# Minibinder variants against a glutathione-dependent peroxiredoxin

The target is a glutathione-dependent peroxiredoxin from Alphaproteobacteria.

Target sequence: MINRTIPDVTLKTRVRDEAVGGPNPFRWQDLSVRAEFAGKKVVVFSLPGAFTPTCSNEQCPNFERLYDVFKAAGVDEVYCVSVNDAFVMYQWGKSLGLEKVKLLPDGSGDFTRRMGMLINKDHLGFGMRSWRYAMIVDDNTITHWFEEPGINDTGADSDPYGETMPEKLLAALTGEFTEAA

Starting binder sequence: SSALARRHRKELRELERLAEGLPAEPKVILQLAIKLIRDGGNKNVNKAIKALEAYEKYKGDVDEAAAKLVAFFLAELRRERRAWEARGDDPDD

Predicted starting complex, target first:
Amino acid sequence: MINRTIPDVTLKTRVRDEAVGGPNPFRWQDLSVRAEFAGKKVVVFSLPGAFTPTCSNEQCPNFERLYDVFKAAGVDEVYCVSVNDAFVMYQWGKSLGLEKVKLLPDGSGDFTRRMGMLINKDHLGFGMRSWRYAMIVDDNTITHWFEEPGINDTGADSDPYGETMPEKLLAALTGEFTEAA
Amino acid sequence: SSALARRHRKELRELERLAEGLPAEPKVILQLAIKLIRDGGNKNVNKAIKALEAYEKYKGDVDEAAAKLVAFFLAELRRERRAWEARGDDPDD
């Protein structure tokens, strides 16, 4: 993954727009992932799904809690990608009280497929979902890659969470500082 | 350069030593903060404050010596920030 360019994918998002008016002041907005990441150093983490236990209780809250530390380490934004539509991602973000981490709805799975991380989770009744991974991306170039071990389509899924914890990414960013001599 | 880091070189080395014995998360947070303090500059003062505030929020750390040094450096960094704000300096430079 290192030194690869972010795939040219457009996500279907919904954004609040008070000009729409009424009880649903939201509109559809196309989001180019490359345009969103352009000129930025970003952290991206991906997970099996919104509202699922590890994602909701550990992974996403941990990145939210550490957002300002990522900013201090030179990261411009932190994104969560999941194979969920924009309606699910919005309600999930509200349920978590997210204020800083940005949610990217990959409801079609197109981004996740092009990343090579789209896997079958039919054994859980999920359908096609993301394996748990994280990356540091500099102006659309992947500079660091982290994935949980044992990616498979066989249903041998212990839902591992260790190699993609935010402290793994922070250690890579901090190592750049502490190893300078 | 950081005059604060030079004045408190021994305290920074002690904090660095104490960080090595911590779990991975608080360890990497302190290592980042120490680097920011050593590098200096208005933007790094703000970033170091944010990192040390994040350290204080993770209550799994029971190391009293590290907590004391963190509180000391927070006070020094906030003093430095107030001085730069009073001169009209931009903390994001």

All structures and outcomes here are computed predictions, and none has been confirmed by experiment.

## 1. V28M

When V28M is introduced into the starting binder, the first parent, predicted binding declines sharply. The binder's V28, in helix 3, rests against the target's L170 and A171, whereas the mutant cannot be placed on the target with confidence. Methionine is also hydrophobic but is longer, so it may not fit where a compact valine does. The parent is kept.

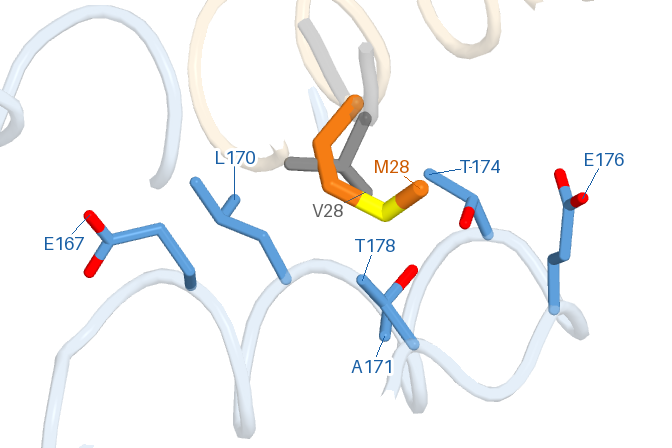
V28M with target residues E167, L170, A171, T174, E176 and T178, showing the old side chain in gray, the new one in orange and the target's residues in blue. Here and below, any dashes link polar atoms that lie close in one sampled model; a bond that most other predictions lack is treated as absent in the text.

## 2. L32T and Y58Q

Once L32T and Y58Q are introduced, the modelled interaction weakens greatly. In the parent, L32 lies against the target's A72, A73 and F177, while Y58 makes no consistent contact. The mutant has no reliable binding mode. A small, polar threonine would probably cover that nonpolar patch poorly, but the loss cannot be assigned to either mutation alone. Both are dropped.

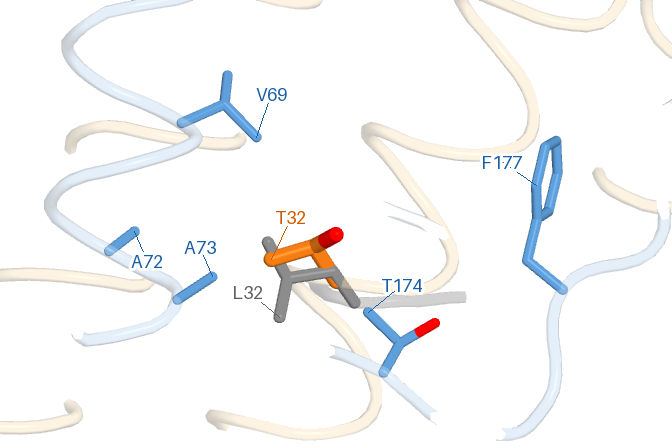
L32T with target residues V69, A72, A73, T174 and F177.

## 3. V28K

Following V28K, the binder is expected to bind much less tightly. Lysine brings a long, charged side chain to the spot where valine meets the target's L170 and A171, and no dependable complex results. Taken with V28M, this suggests that the site has little room for long side chains, charged or not. The binder keeps V28.

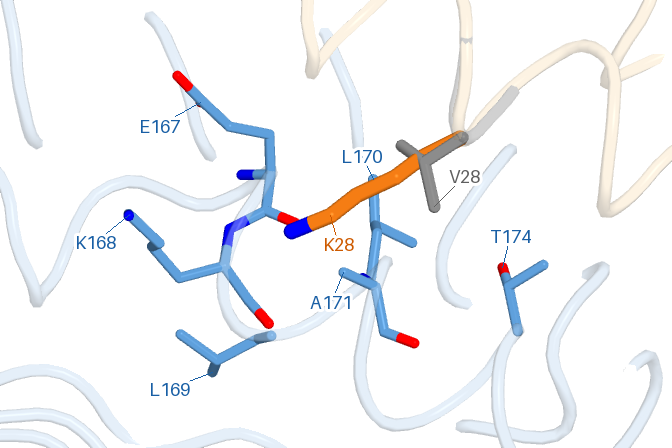
V28K, laid onto the parent's pose, with target residues E167, K168, L169, L170, A171 and T174.

## 4. E25D

The E25D mutant is predicted to lose much of its affinity. The parent's E25 forms a salt bridge with the target's R65 and touches L66, although it also lies near the target's negatively charged E167. The mutant's placement is uncertain. Aspartate keeps the charge but is one methylene shorter, so charge alone appears insufficient in this parent, which stays unchanged.

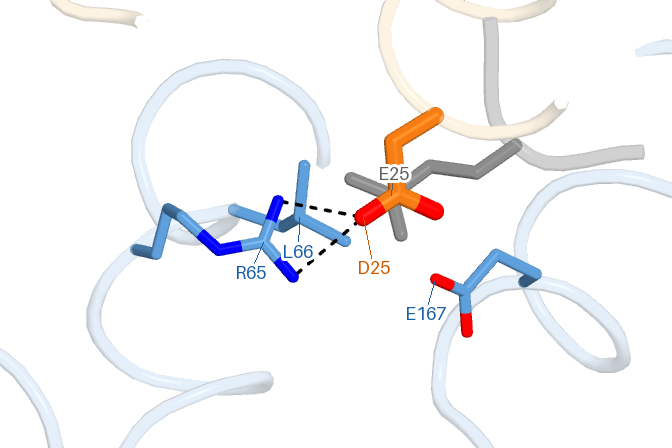
E25D with target residues R65, L66 and E167.

## 5. K47E

K47E is strongly unfavorable for predicted binding and is not kept. The binder's K47, in helix 4, leans on the target's A72, while the mutant settles into no trustworthy pose. No salt bridge is lost, so the contact alone does not explain the drop. One possibility is that an acid is unwelcome near the target helix that carries D68.

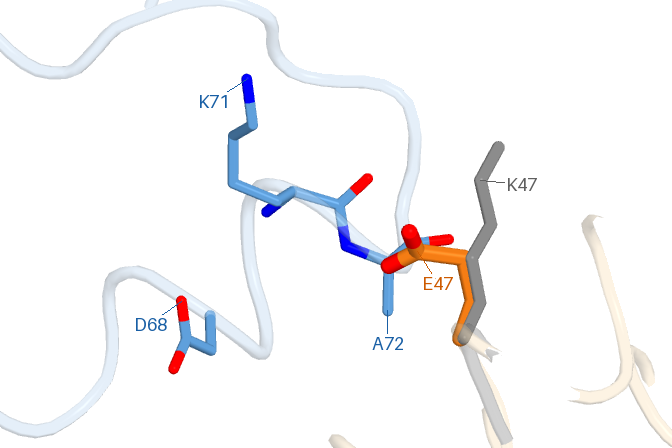
K47E, laid onto the parent's pose, with target residues D68, K71 and A72.

## 6. E25Y

When E25Y is made in the parent, computed binding falls steeply. Tyrosine cannot reproduce glutamate's salt bridge to the target's R65, and its ring may be too bulky beside the target's L66 and E167. The mutant's position is too uncertain to confirm either idea. The binder retains E25.

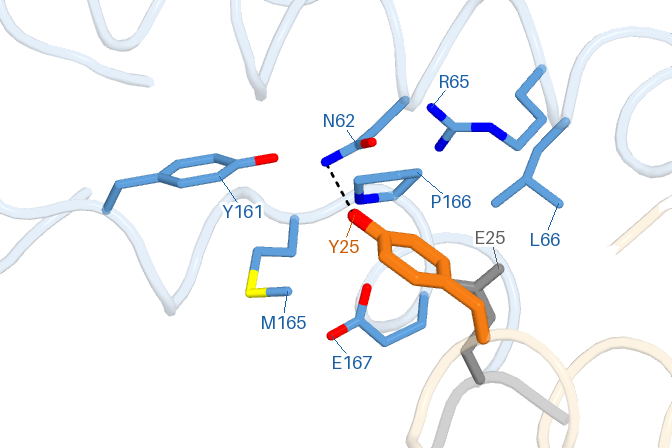
E25Y with target residues N62, R65, L66, Y161, M165, P166 and E167.

## 7. A24V

Once A24V is introduced, the predicted interaction persists almost unaltered. The binder's A24, in helix 3, only grazes the target's E167, and valine makes fuller contact with it. Extra nonpolar surface against a charged residue seems to be worth little, and the mutation is not carried forward.

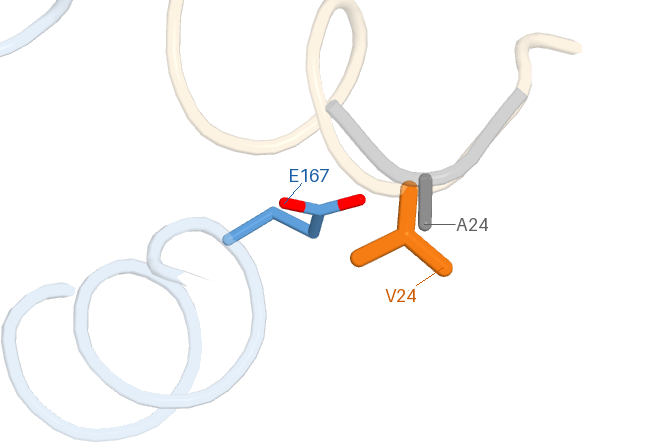
A24V with target residue E167.

## 8. K35T

Following K35T, the binder is predicted to bind less tightly. In the parent, K35 of helix 3 lies against the target's F177; with threonine, the complex is poorly defined. Lysine's long run of methylenes can cover an aromatic ring, and threonine is probably too short to do so here. The parent stands.

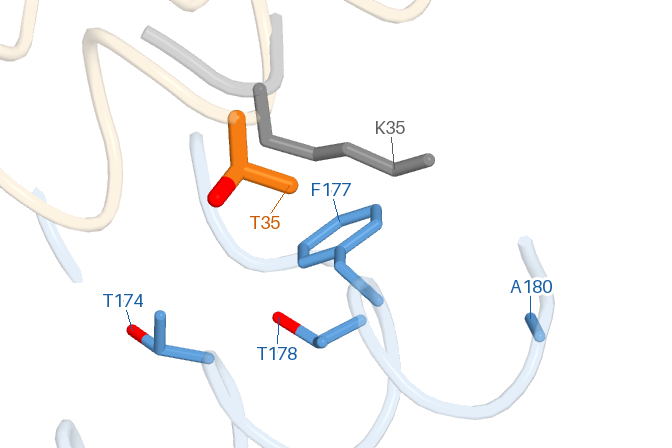
K35T with target residues T174, F177, T178 and A180.

## 9. E25N

The E25N mutant is expected to lose a great deal of affinity and is set aside. Asparagine has neither the charge nor the reach that glutamate uses to pair with the target's R65, and no convincing pose emerges. As with aspartate and tyrosine, this parent seems unable to absorb a disturbance at position 25.

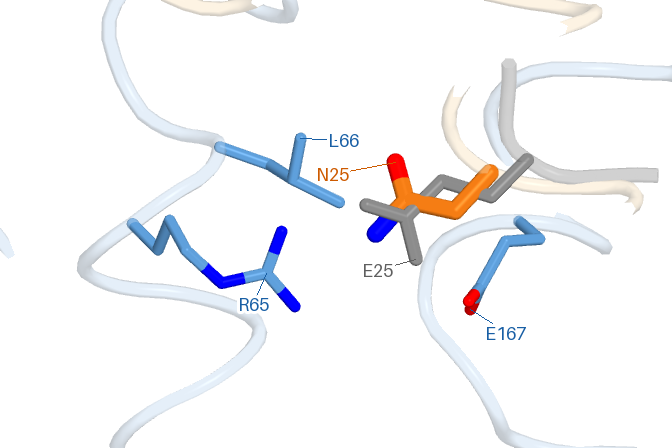
E25N with target residues R65, L66 and E167.

## 10. E25Y and Y58T

Together, E25Y and Y58T are highly unfavorable for modelled binding. The binder gives up the acid that pairs with the target's R65, along with a helix 4 tyrosine that has no regular partner, and its placement becomes unreliable. E25Y alone already causes a large drop, so the effect of Y58T cannot be read. Neither is kept.

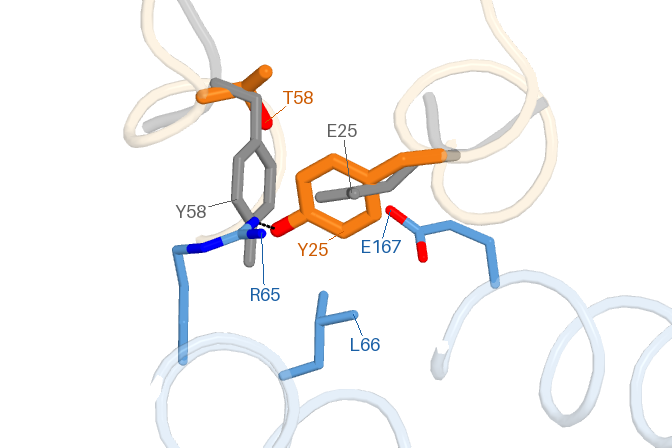
E25Y and Y58T with target residues R65, L66 and E167.

## 11. Y58H

When Y58H is introduced, predicted binding declines. The parent's Y58 has no stable contact with the target, yet replacing it with a smaller, more polar ring leaves the binding mode in doubt. The contacts do not account for this result, and the parent is retained.

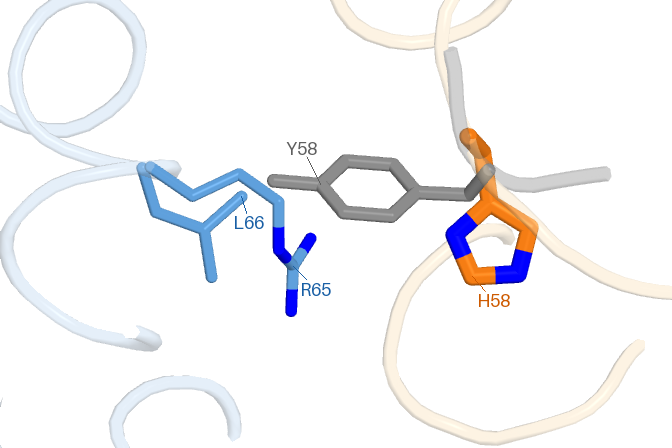
Y58H with target residues R65 and L66.

## 12. Y58M

Once Y58M is in place, the computed interaction weakens. Again the binder has no lasting contact to lose at this position, and again the mutant cannot be positioned reliably. Since neither histidine nor methionine substitutes, tyrosine's large ring or its hydroxyl may support the binder's fold or a fleeting contact. Y58 stays.

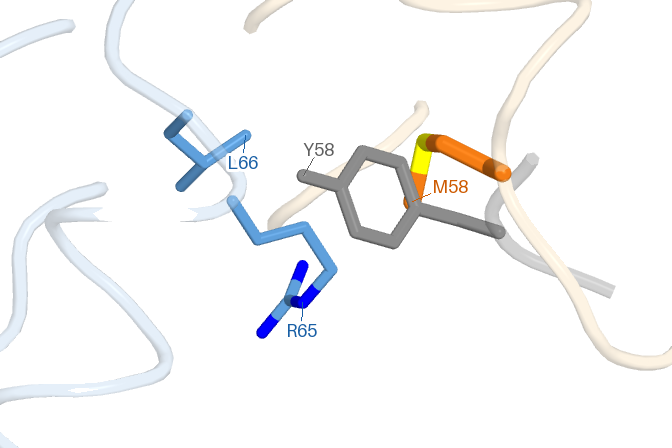
Y58M with target residues R65 and L66.

## 13. K47R

Following K47R, the binder is expected to bind more tightly. Arginine sits against the target's A72 just as lysine does, so no new partner explains the gain. Given the loss with K47E, a positive charge may suit this spot near the C-terminal end of a target helix, and the broad guanidinium group may cover it better. This mutant becomes the parent.

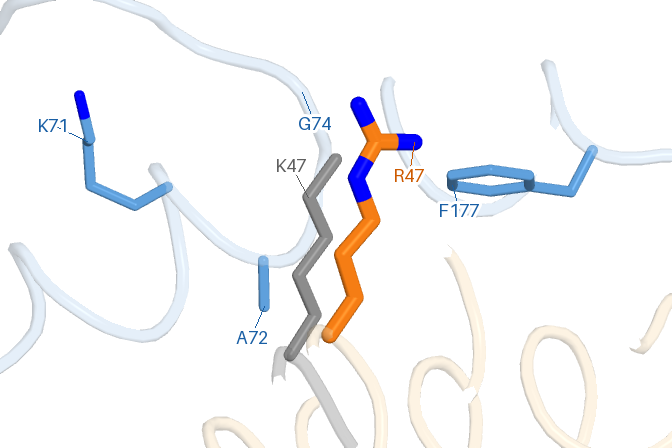
K47R with target residues K71, A72, G74 and F177.

## 14. D39I

The D39I mutant is predicted to gain substantial affinity. The parent's D39, in helix 3, has no persistent target contact, whereas isoleucine nestles against F177 and T178 in the target's C-terminal loop. The binder's K35 also gains a hydrogen bond to the backbone of the target's T174. Replacing a carboxylate, which is costly to bury, with a branched hydrocarbon plausibly extends the nonpolar surface around the target's F177. D39I is carried forward.

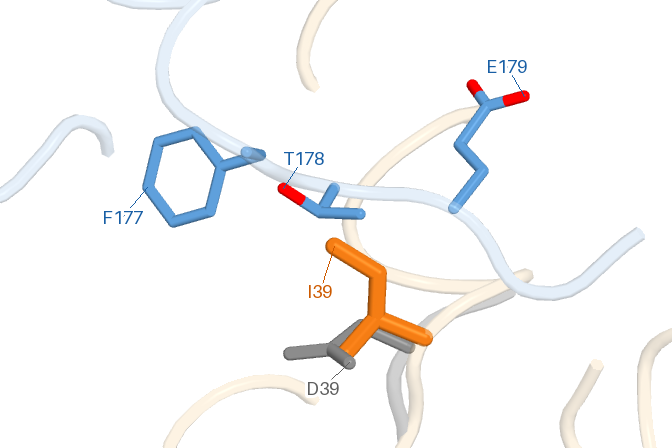
D39I with target residues F177, T178 and E179.

## 15. K50V and R79K

K50V and R79K together are favorable for predicted binding. In binder helix 4, K50 only brushes the target's D68 and A72, while valine fits against both. Binder position 79, in helix 5, has no regular target contact with either side chain. The hydrogen bond from the binder's K35 to the target's T174 is lost. Closer packing at position 50 is a plausible cause of the gain, but neither mutation is tested alone. Both enter the parent.

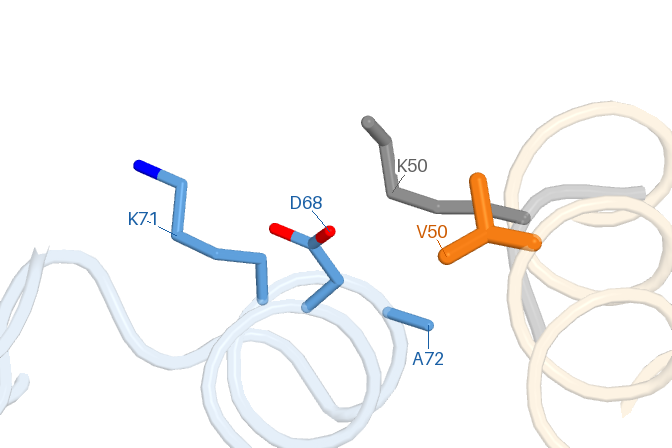
K50V with target residues D68, K71 and A72.

## 16. E25T

When E25T is introduced into this parent, predicted binding holds roughly steady. Threonine keeps glutamate's contacts with the target's L66 and E167. It gives up the salt bridge to the target's R65, but replaces the like-charge encounter with E167 by a hydrogen bond. The binder's A24 also loses its contact with E167.

These changes may cancel out. Alternatively, the improved parent may tolerate more than the one in which aspartate, asparagine and tyrosine are tested. E25 is kept.

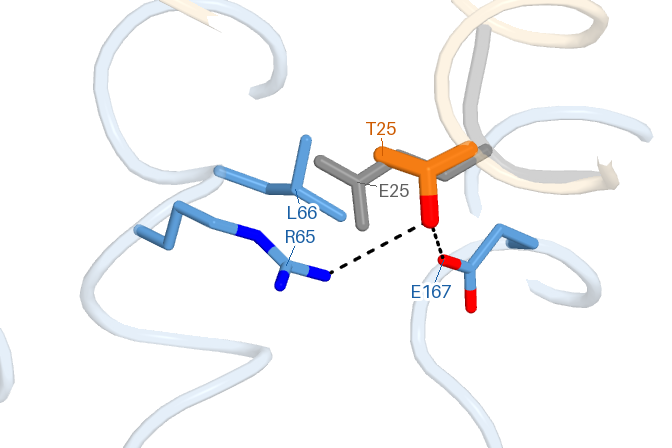
E25T with target residues R65, L66 and E167.

## 17. K59H

Once K59H is introduced, the modelled interaction strengthens. Neither side chain at this helix 4 position holds a contact with the target, so the effect appears indirect. The binder's Y58 now lies against the target's R65 and hydrogen-bonds to its backbone, and the binder's K35 regains its bond to the target's T174 backbone. Meanwhile, the binder's E25 stops packing against the target's E167, and the binder's I29 leaves the target's L66 and V69. A small shift in how the helices sit could explain this exchange. The mutant becomes the parent.

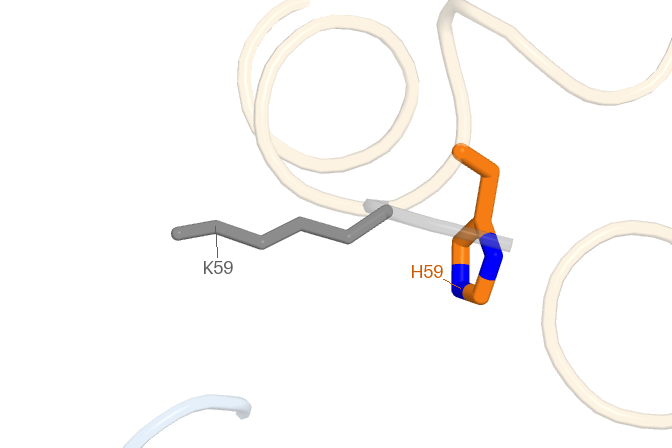
K59H, with the old binder laid onto the new pose and no target residue close enough to be drawn.

## 18. A24E

The A24E mutant is expected to keep about the parent's affinity. Like alanine, glutamate touches the target's E167, and it adds packing and a salt bridge with the target's K168. It also brings a negative charge close to E167, which may offset that attraction. The mutation is not adopted.

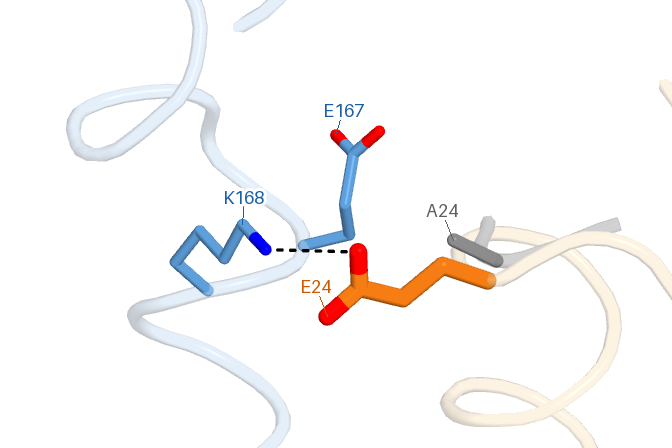
A24E with target residues E167 and K168.

## The best design

The best design overall is mutant 17, which carries D39I, K47R, K50V, K59H and R79K. Its predicted binding is far better than that of the starting binder, and its interface is modelled with confidence.

Final binder sequence: SSALARRHRKELRELERLAEGLPAEPKVILQLAIKLIRIGGNKNVNRAIVALEAYEKYHGDVDEAAAKLVAFFLAELRKERRAWEARGDDPDD

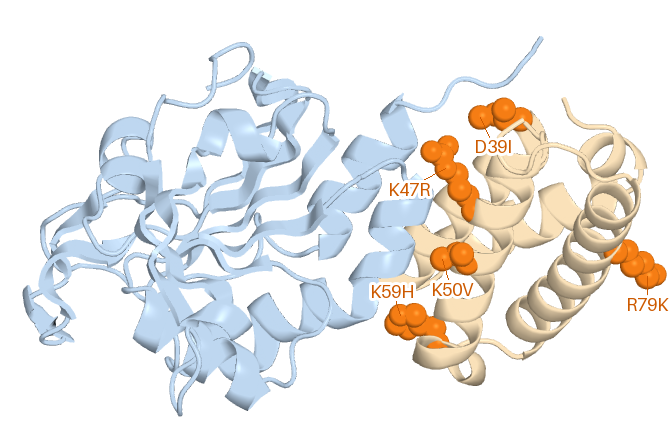
The whole final complex, with the target in pale blue, the binder in pale orange and the side chains that differ from the start as orange spheres.

## What this target wants from a binder

The predictions favor a largely nonpolar face on binder helix 3. A compact V28 meets the target's L170 and A171, while the binder's L32, K35, L36 and I39 gather around the target's F177. Isoleucine in place of aspartate at position 39 gives the largest gain. Salt bridges flank this face, from the binder's E25 to the target's R65 and from the binder's R38 to the target's E179. The roles of binder residues L32, L36 and R38 are inferred from contacts, since none is mutated alone.

On binder helix 4, the predictions favor arginine at 47 against the target's A72, tyrosine at 58 beside the target's R65, and histidine at 59, apparently acting indirectly. Valine at 50 is favored at least in combination with R79K.

They disfavor long side chains at binder position 28, threonine at 35, an acid at 39 or 47, and histidine or methionine at 58. At position 25, aspartate, asparagine and tyrosine are very costly in the starting binder, whereas threonine roughly matches glutamate in a later parent. Added contacts at position 24 bring no clear predicted benefit.